Student: The target is a protein phosphatase from Fibrobacter sp.: MTLKNFSWVLPGKLAGSDIPGRYSSEPDDVRSDLQKMQSEGIAYLVSLEKPEGPIEEICTELGIEWNYFPIQDFKVPENGEKFLALIKQIITAFESGKPVCIHCYAGIGRTGLVLSCVFGYYFSLKASSAIAAVRRNRAALDTPEQECFVKDFLSSYEY

The starting binder is a nanobody: QVQLQESGGGLVQAGGSLRLSCAASGSISGASALGWYRQAPGKLRELVAAILSDGLTLYADSVKGRFTISRDNAKNTVYLQMNSLKAEDTAVYYCNALFYRGGRRYKYWGQGTQVTVSS

In silico complex, binder last:
């Protein structure tokens, strides 16, 4: 079984996907999904929603560092300082040779929010440019509130 | 530390073309982004075009299809080809280089070159 919605936004550095085990939560199927990420070179996984099964144990076995940063479905991050720290952790990871994958459930709304913020922060872009760049490679963002969050976040760090 | 110097500005008739160059004192191959910004009198500085480390190019809507950004890493130079110039393109044009190192963003700016488009 392979991930259905995996793609690079920044080749070799930053990717998005749907949740590992989306179509089967059996441990071997979750492992197979994570092995697909490993085969793409992913060494750092950010889960915005916790996958079922022994995700942390499997990631450890595969040499993937696992970071759990919960964002409620259809919502936005609640703590701006913790969210900025996450963005910086993601950039530090892929700049140190650990390609990063971000996922939520479908890999669109919350994943698109985080990907847009990472891309815009890293390249010092306005939200419209960052969102457009992410959307060249994958569907991103589910709600106007998520789009507004990206705009507000990047406006705070444009300088 | 990188120093940037723009050249190629000047006075040009509407409908004409100019090519701006930005020479860098150090390597630009490691830049996260290279860009051209412009500032007209009484207006905020705005992004005109950028080329990202992954090769993606971005353009302001007002210049899309008329301007082309490019880079030559061997010459440490960034270019902006400006075609079909309009009076509203009149501005000081600034070159910009962005690096991400050690968890910090470093932005370097040139001193600017004036572009004046007359009718």
């Amino acid at each position: 079984m392979t991930l259905k919605n995996f793609s690079w936004v920044l080749p070799g550095k930053l990717a998005g996907s749907d949740i590992p085990g989306r179509y089967s939560s059996e441990p071997d199927d979750v492992r197979s999904d994570l092995q697909k990420m490993q085969s793409e070179g992913i060494a750092y996984l950010v889960s915005l929603e916790k996958p079922e099964g022994p995700i942390e144990e499997i990631c450890t076995e595969l040499g993937i560092e696992w970071n759990y940063f919960p964002i409620q479905d259809f919502k936005v991050p609640e703590n701006g300082e913790k969210f900025l720290a996450l963005i910086k952790q993601i950039i530090t990871a892929f700049e140190s040779g650990k390609p990063v994958c971000i996922h939520c459930y479908a890999g669109i709304g919350r994943t698109g929010l985080v990907l847009s913020c990472v891309f815009g922060y890293y390249f010092s872009l306005k939200a419209s440019s960052a969102i457009a760049a992410v959307r060249r490679n994958r569907a991103a963002l589910d709600t106007p509130e998520q789009e507004c969050f990206v705009k507000d976040f990047l406006s705070s760090y444009e300088y | 530390q990188v120093q940037l110097q723009e050249s190629g500005g000047g006075l040009v008739q509407a409908g004409g073309s100019l090519r701006l160059s930005c020479a860098a004192s150090g390597s630009i191959s490691g830049a996260s982004a290279l860009g051209w910004y412009r500032q007209a009198p009484g207006k905020l500085r705005e992004l005109v075009a950028a080329i990202l480390s992954d090769g993606l190019t971005l353009y302001a809507d007002s210049v899309k299809g008329r301007f082309t950004i490019s880079r030559d890493n061997a010459k440490n130079t960034v270019y902006l080809q400006m075609n079909s110039l309009k009076a509203e393109d009149t501005a000081v044009y600034y070159c910009n280089a962005l690096f991400y190192r050690g968890g910090r963003r470093y932005k370097y700016w040139g001193q600017g070159t004036q572009v004046t488009v007359s009718s």

Where does it sit?

Tutor: On a largely helical patch around target Tyr121, Tyr122 and Phe123, flanked by Leu10, Ile91, Arg136 and Tyr157. Numbering is sequential along each chain, not an antibody scheme. All structures and binding outcomes here are computed, and none is measured.

Student: The first round is Ser32Thr/Asp54Trp. Binder Ser32 in CDR1 rests on target Tyr122, and Asp54 in CDR2 on Leu10. Would you keep the variant or drop it?

Tutor: Keep it as the baseline; predicted binding improves. Thr32 adds target Phe123, while Trp54 spreads over Leu10, Pro11, Phe119 and Phe123. Covering more hydrophobic surface probably helps, though neither mutation can be credited alone.

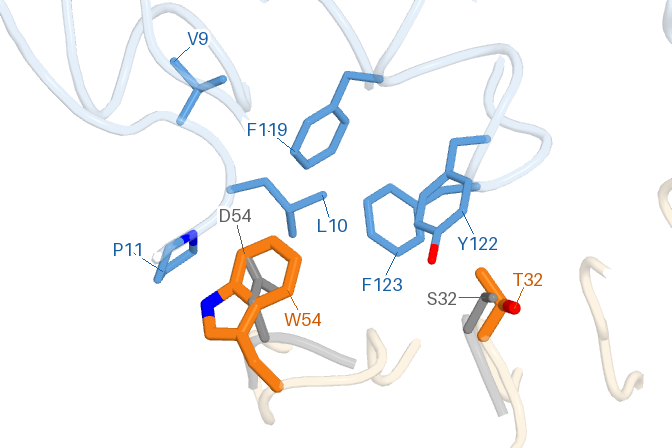
Ser32Thr/Asp54Trp near target Leu10, Pro11, Phe119, Tyr122 and Phe123, with old side chains gray, new ones orange and target residues blue. Only one of the repeated predictions is pictured each time, with dashes for its possible hydrogen bonds; only those that persist from model to model count as bonds in the text.

Student: Binder Tyr100 in CDR3 lies against target Ile91 and Tyr122. How would Tyr100Leu change engagement?

Tutor: It sharply weakens predicted engagement, and no reliable pose emerges. Leucine is hydrophobic but may lack the reach and flat face this spot needs.

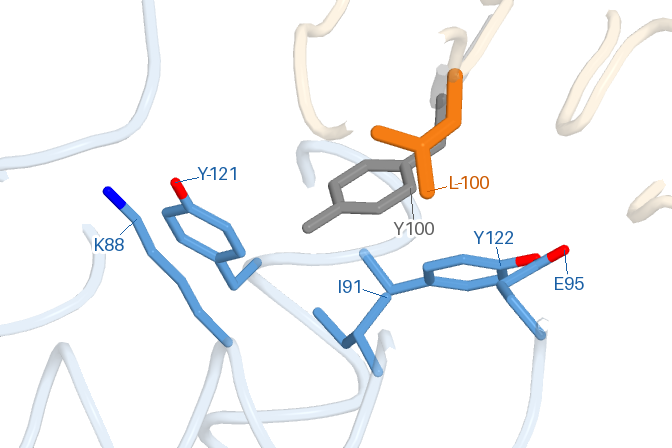
Tyr100Leu with target Ile91, Glu95, Tyr121 and Tyr122.

Student: Binder Arg105 in CDR3 hydrogen-bonds to the backbone of target Tyr121 and Tyr157 and leans on Tyr121. How should Arg105Trp rank?

Tutor: Far below the baseline in predicted binding, with no dependable placement. An indole probably cannot replace arginine's fan of hydrogen-bond donors.

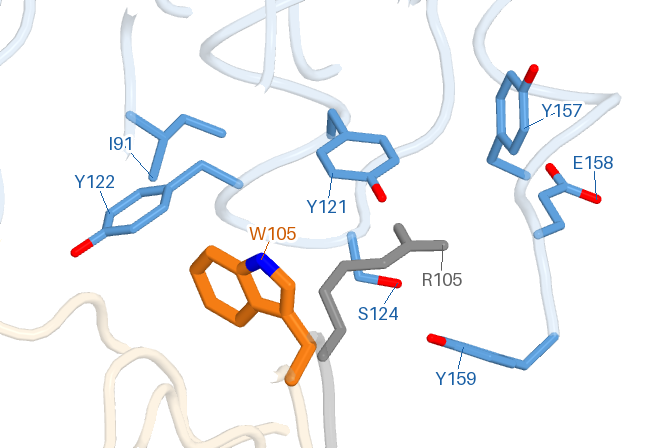
Arg105Trp laid onto the earlier design's pose, near target Tyr121 and Tyr157.

Student: Tyr100Ser replaces the binder ring on target Ile91 and Tyr122. Gain, loss or neutral?

Tutor: A large predicted loss. Ser100 still meets Tyr122 and hydrogen-bonds to target Glu95, but leaves Ile91. The new bond apparently cannot pay for the missing ring.

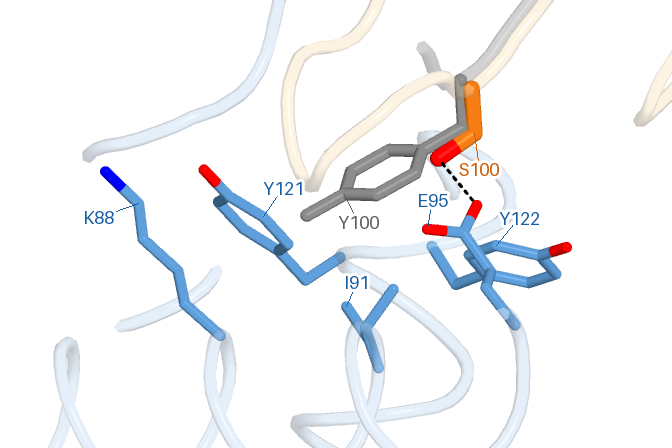
Tyr100Ser with target Ile91, Glu95 and Tyr122.

Student: Does Arg105Asp, at the binder residue bonded to the backbone of target Tyr121 and Tyr157, compromise binding?

Tutor: Yes, severely in the prediction, and the pose is uncertain. Aspartate is short and negative, so it likely offers backbone carbonyls nothing.

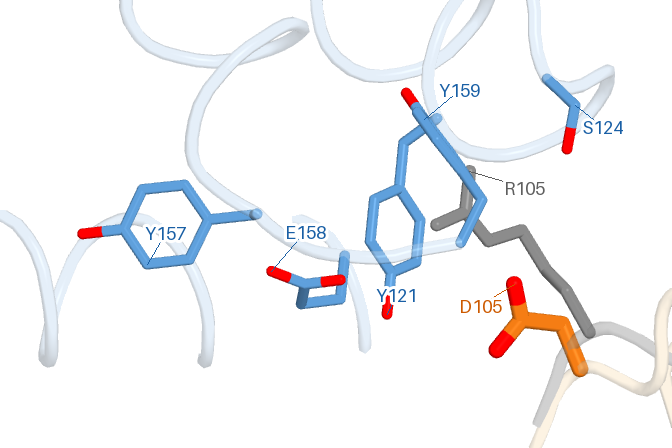
Arg105Asp with target Tyr121, Tyr157 and Glu158.

Student: Binder Ser53 in CDR2 only grazes target Phe123. Keep or drop Ser53Thr?

Tutor: Either way; predicted binding hardly shifts, so the baseline stays. Thr53 brushes target Tyr122 and Phe123. Binder Tyr100 picks up Tyr121 while Trp54 loses Phe119, perhaps an even trade.

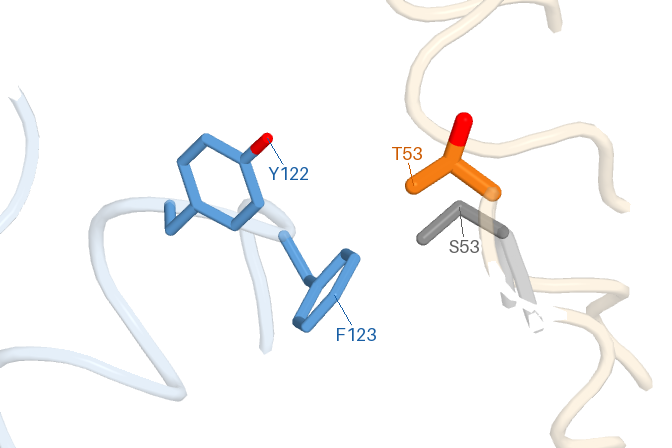
Ser53Thr beside target Tyr122 and Phe123.

Student: Binder Leu58 in CDR2 sits on target Leu125, and Arg105 holds the backbone of Tyr121 and Tyr157. What would Leu58Arg/Arg105Pro do to engagement?

Tutor: Predicted engagement weakens greatly, leaving no trustworthy pose. Proline cannot donate arginine's hydrogen bonds, which may be explanation enough, so the effect of Leu58Arg itself is unknown.

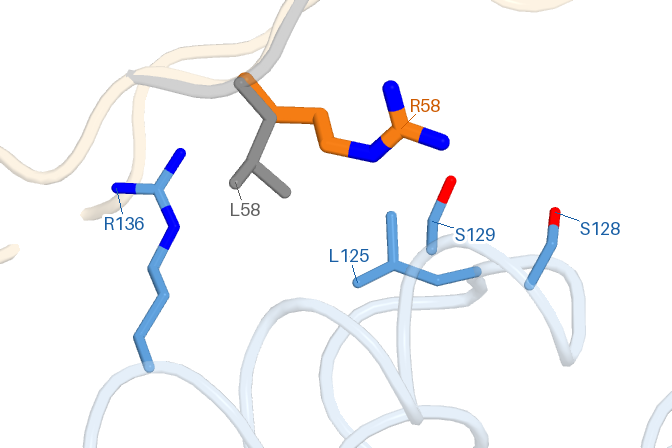
Leu58Arg laid onto the earlier design's pose, near target Leu125 and Arg136.

Student: Binder Gly103 in CDR3 has no consistent target contact. Where would Gly103Glu rank?

Tutor: Below the baseline in predicted binding. Glu103 just skims target Thr92, and binder Leu98 loses contact with Ser124. The contacts explain little; the loop may depend on glycine's flexibility.

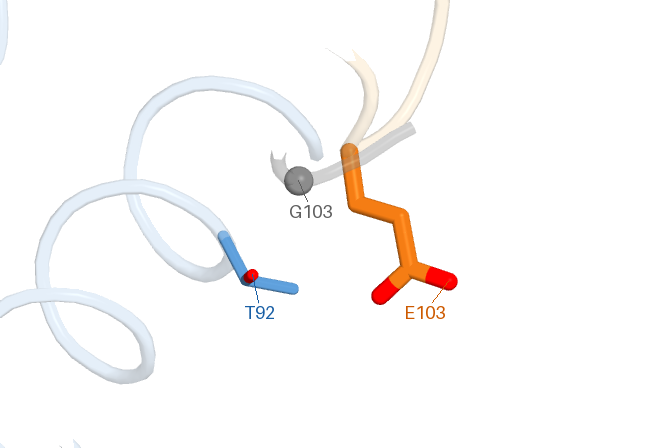
Gly103Glu near target Thr92.

Student: Binder Thr32 nestles against target Tyr122 and Phe123. How would you label Thr32Asn?

Tutor: A predicted loss. Asn32 stays on Phe123 but swaps packing against Tyr122 for a hydrogen bond to it. Threonine's compact, partly nonpolar shape seems to suit these rings better.

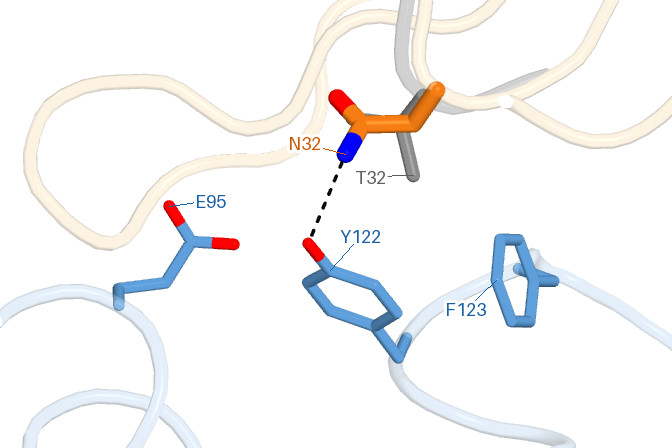
Thr32Asn with target Glu95, Tyr122 and Phe123.

Student: Tyr100Phe removes the hydroxyl from the binder ring on target Ile91 and Tyr122. Is binding compromised?

Tutor: Yes, it is predicted to suffer, though less than with leucine or serine. Phe100 retains both contacts and adds target Tyr121, so contacts don't explain the drop. The ring seems to do much of the work, with the hydroxyl also contributing.

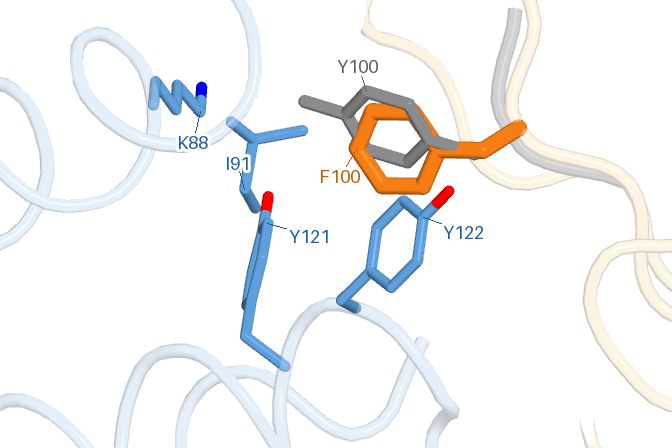
Tyr100Phe with target Ile91, Tyr121 and Tyr122.

Student: Binder Trp54 covers target Leu10, Pro11, Phe119 and Phe123, while Tyr100 meets Ile91 and Tyr122. Would you keep Trp54Asp/Tyr100Glu?

Tutor: Drop it; predicted binding suffers heavily. The nanobody takes a different pose, where Asp54 forms a salt bridge with target Lys13 and Glu100 has no lasting contact. Trading both aromatics for acids probably sacrifices too much hydrophobic packing.

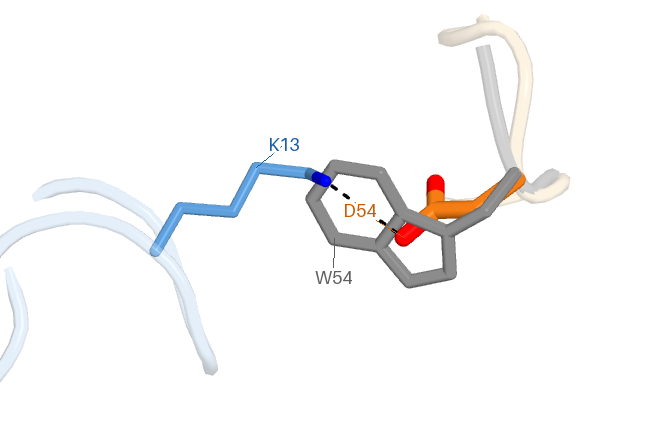
Trp54Asp near target Lys13, with the old binder laid onto the new pose.

Student: How would Ser53Lys change engagement, given binder Ser53's faint contact with target Phe123?

Tutor: It strengthens predicted engagement and becomes the baseline. Lys53 only brushes target Glu95, Tyr122 and Phe123. Meanwhile binder Trp54 shifts from Pro11, Phe119 and Phe123 to Lys13, Phe94 and Tyr122. That repacking may help, as may positive charge near Glu95, though no salt bridge appears.

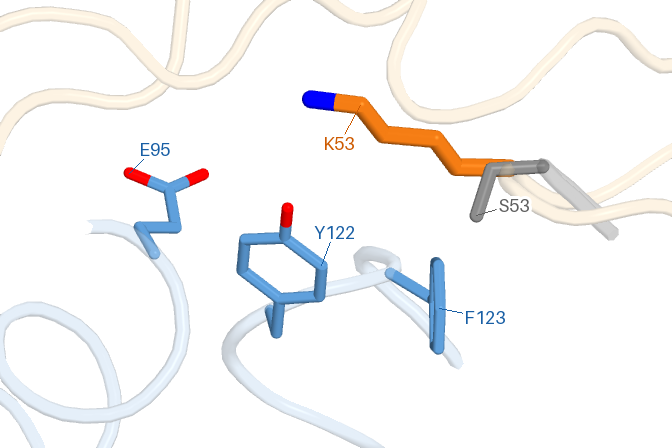
Ser53Lys with target Glu95, Tyr122 and Phe123.

Student: Binder Tyr100 contacts target Ile91 and Tyr122, and Arg105 both bonds to and lies against Tyr121 and Tyr157. How does Tyr100Trp/Arg105Tyr rank?

Tutor: Far below the baseline in predicted binding. Trp100 touches target Ile91, Glu95, Tyr121 and Tyr122, while Tyr105 bonds to the backbone of Tyr121 and Tyr122 but abandons Tyr157. Losing that link may outweigh the broader packing, although the two mutations cannot be separated.

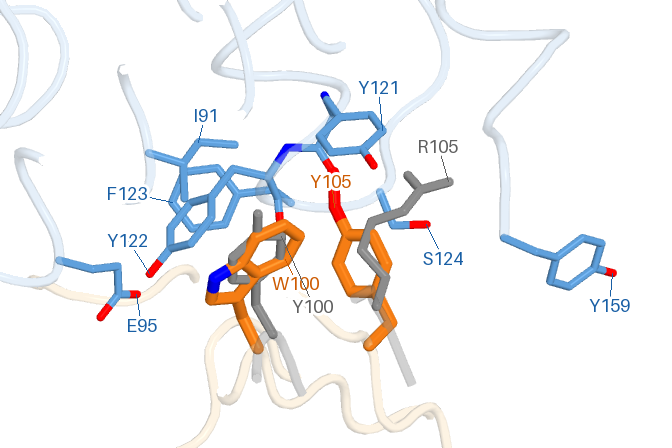
Tyr100Trp/Arg105Tyr with target Ile91, Glu95, Tyr121 and Tyr122.

Student: Binder Leu98 in CDR3 presses on target Phe123 and Ser124. Is Leu98Ala a gain, a loss or neutral?

Tutor: A predicted gain, and the new baseline. Ala98 scarcely reaches either residue, and binder Lys107 loses its hydrogen bond to Ser124, but Thr32 gains one to the backbone of target Tyr122. Less bulk may let the neighboring loop settle better.

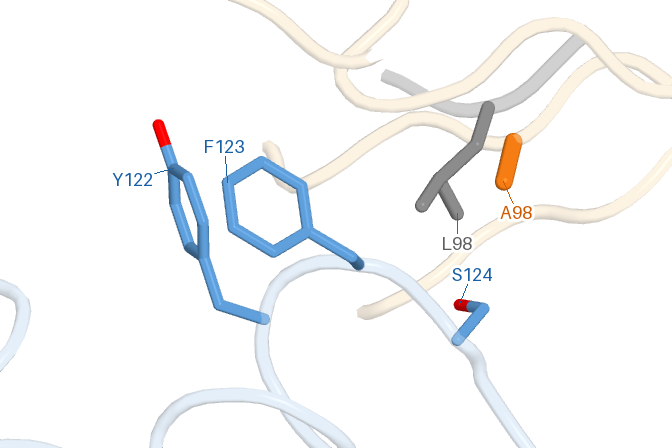
Leu98Ala with target Tyr122, Phe123 and Ser124.

Student: Binder Thr32 now has that backbone bond, plus packing on target Tyr122 and Phe123. Does Thr32Glu compromise binding?

Tutor: Yes, predicted binding falls steeply, and no convincing pose is found. A longer, charged side chain probably fits poorly against these rings, and target Glu95 nearby may repel it.

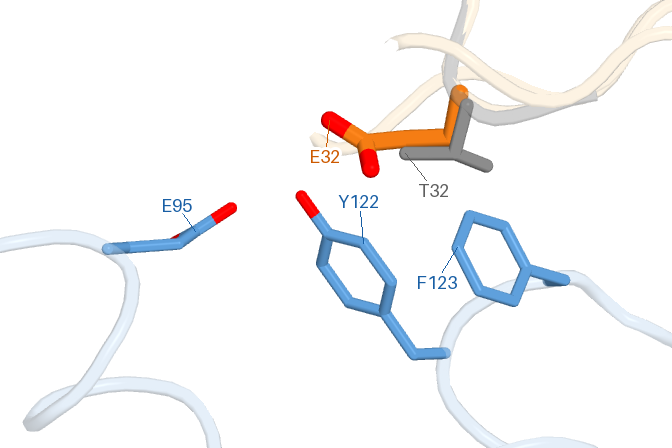
Thr32Glu laid onto the earlier design's pose, near target Glu95, Tyr122 and Phe123.

Student: Binder Thr57 in CDR2 hydrogen-bonds through its backbone to target Arg136. Keep or drop Thr57Gln?

Tutor: Either way; predicted binding is about the same, and the baseline stays. Gln57 makes the same bond, presumably because it needs no particular side chain.

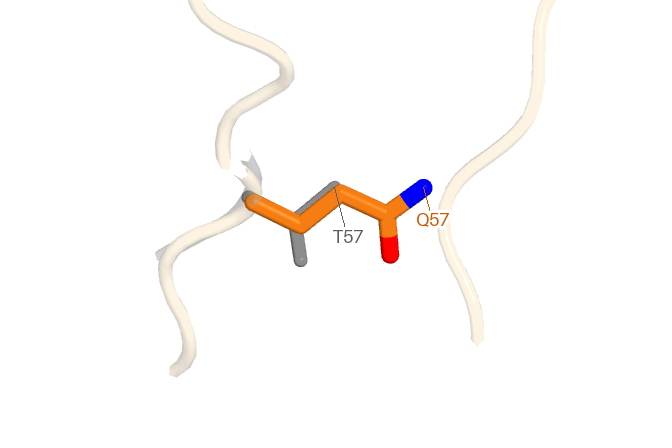
Thr57Gln, with no target residue close enough to be drawn.

Student: Which design comes out best?

Tutor: The one carrying Ser32Thr/Ser53Lys/Asp54Trp/Leu98Ala. Its predicted binding is far better than the start's, and its interface is modelled with confidence: QVQLQESGGGLVQAGGSLRLSCAASGSISGATALGWYRQAPGKLRELVAAILKWGLTLYADSVKGRFTISRDNAKNTVYLQMNSLKAEDTAVYYCNAAFYRGGRRYKYWGQGTQVTVSS

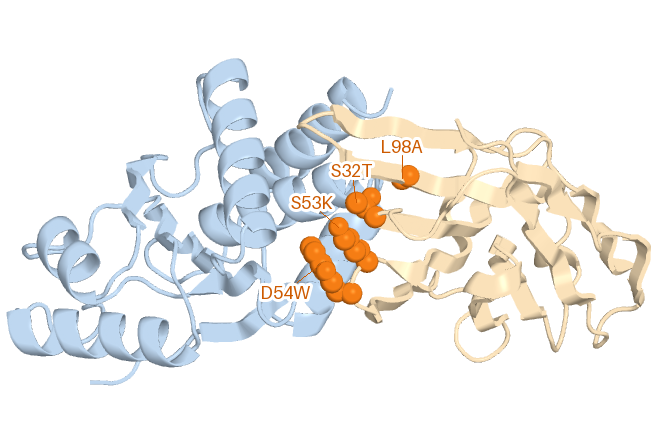
The final complex, target pale blue and binder pale orange, with side chains that differ from the start as orange spheres.

Student: So what does this target want from a binder?

Tutor: The predictions favor close packing around target Tyr121, Tyr122 and Phe123, secured by hydrogen bonds to the target backbone. On the binder, that means tyrosine at 100 against target Ile91, Tyr121 and Tyr122, arginine at 105 bridging Tyr121 and Tyr157, and compact threonine at 32 on Tyr122 and Phe123. They also favor tryptophan at 54, introduced together with that threonine, lysine at 53 and small alanine at 98. Binder Leu52, Leu56 and Leu58 supply further hydrophobic contact, though their individual importance is untested, and position 57 tolerates glutamine.

They disfavor replacing binder Tyr100 or Arg105, putting longer polar side chains at 32, and introducing acids at 32, 103 or 105, or at 54 and 100 together. An extra contact or hydrogen bond is no guarantee of better predicted binding when it displaces a side chain that already fits.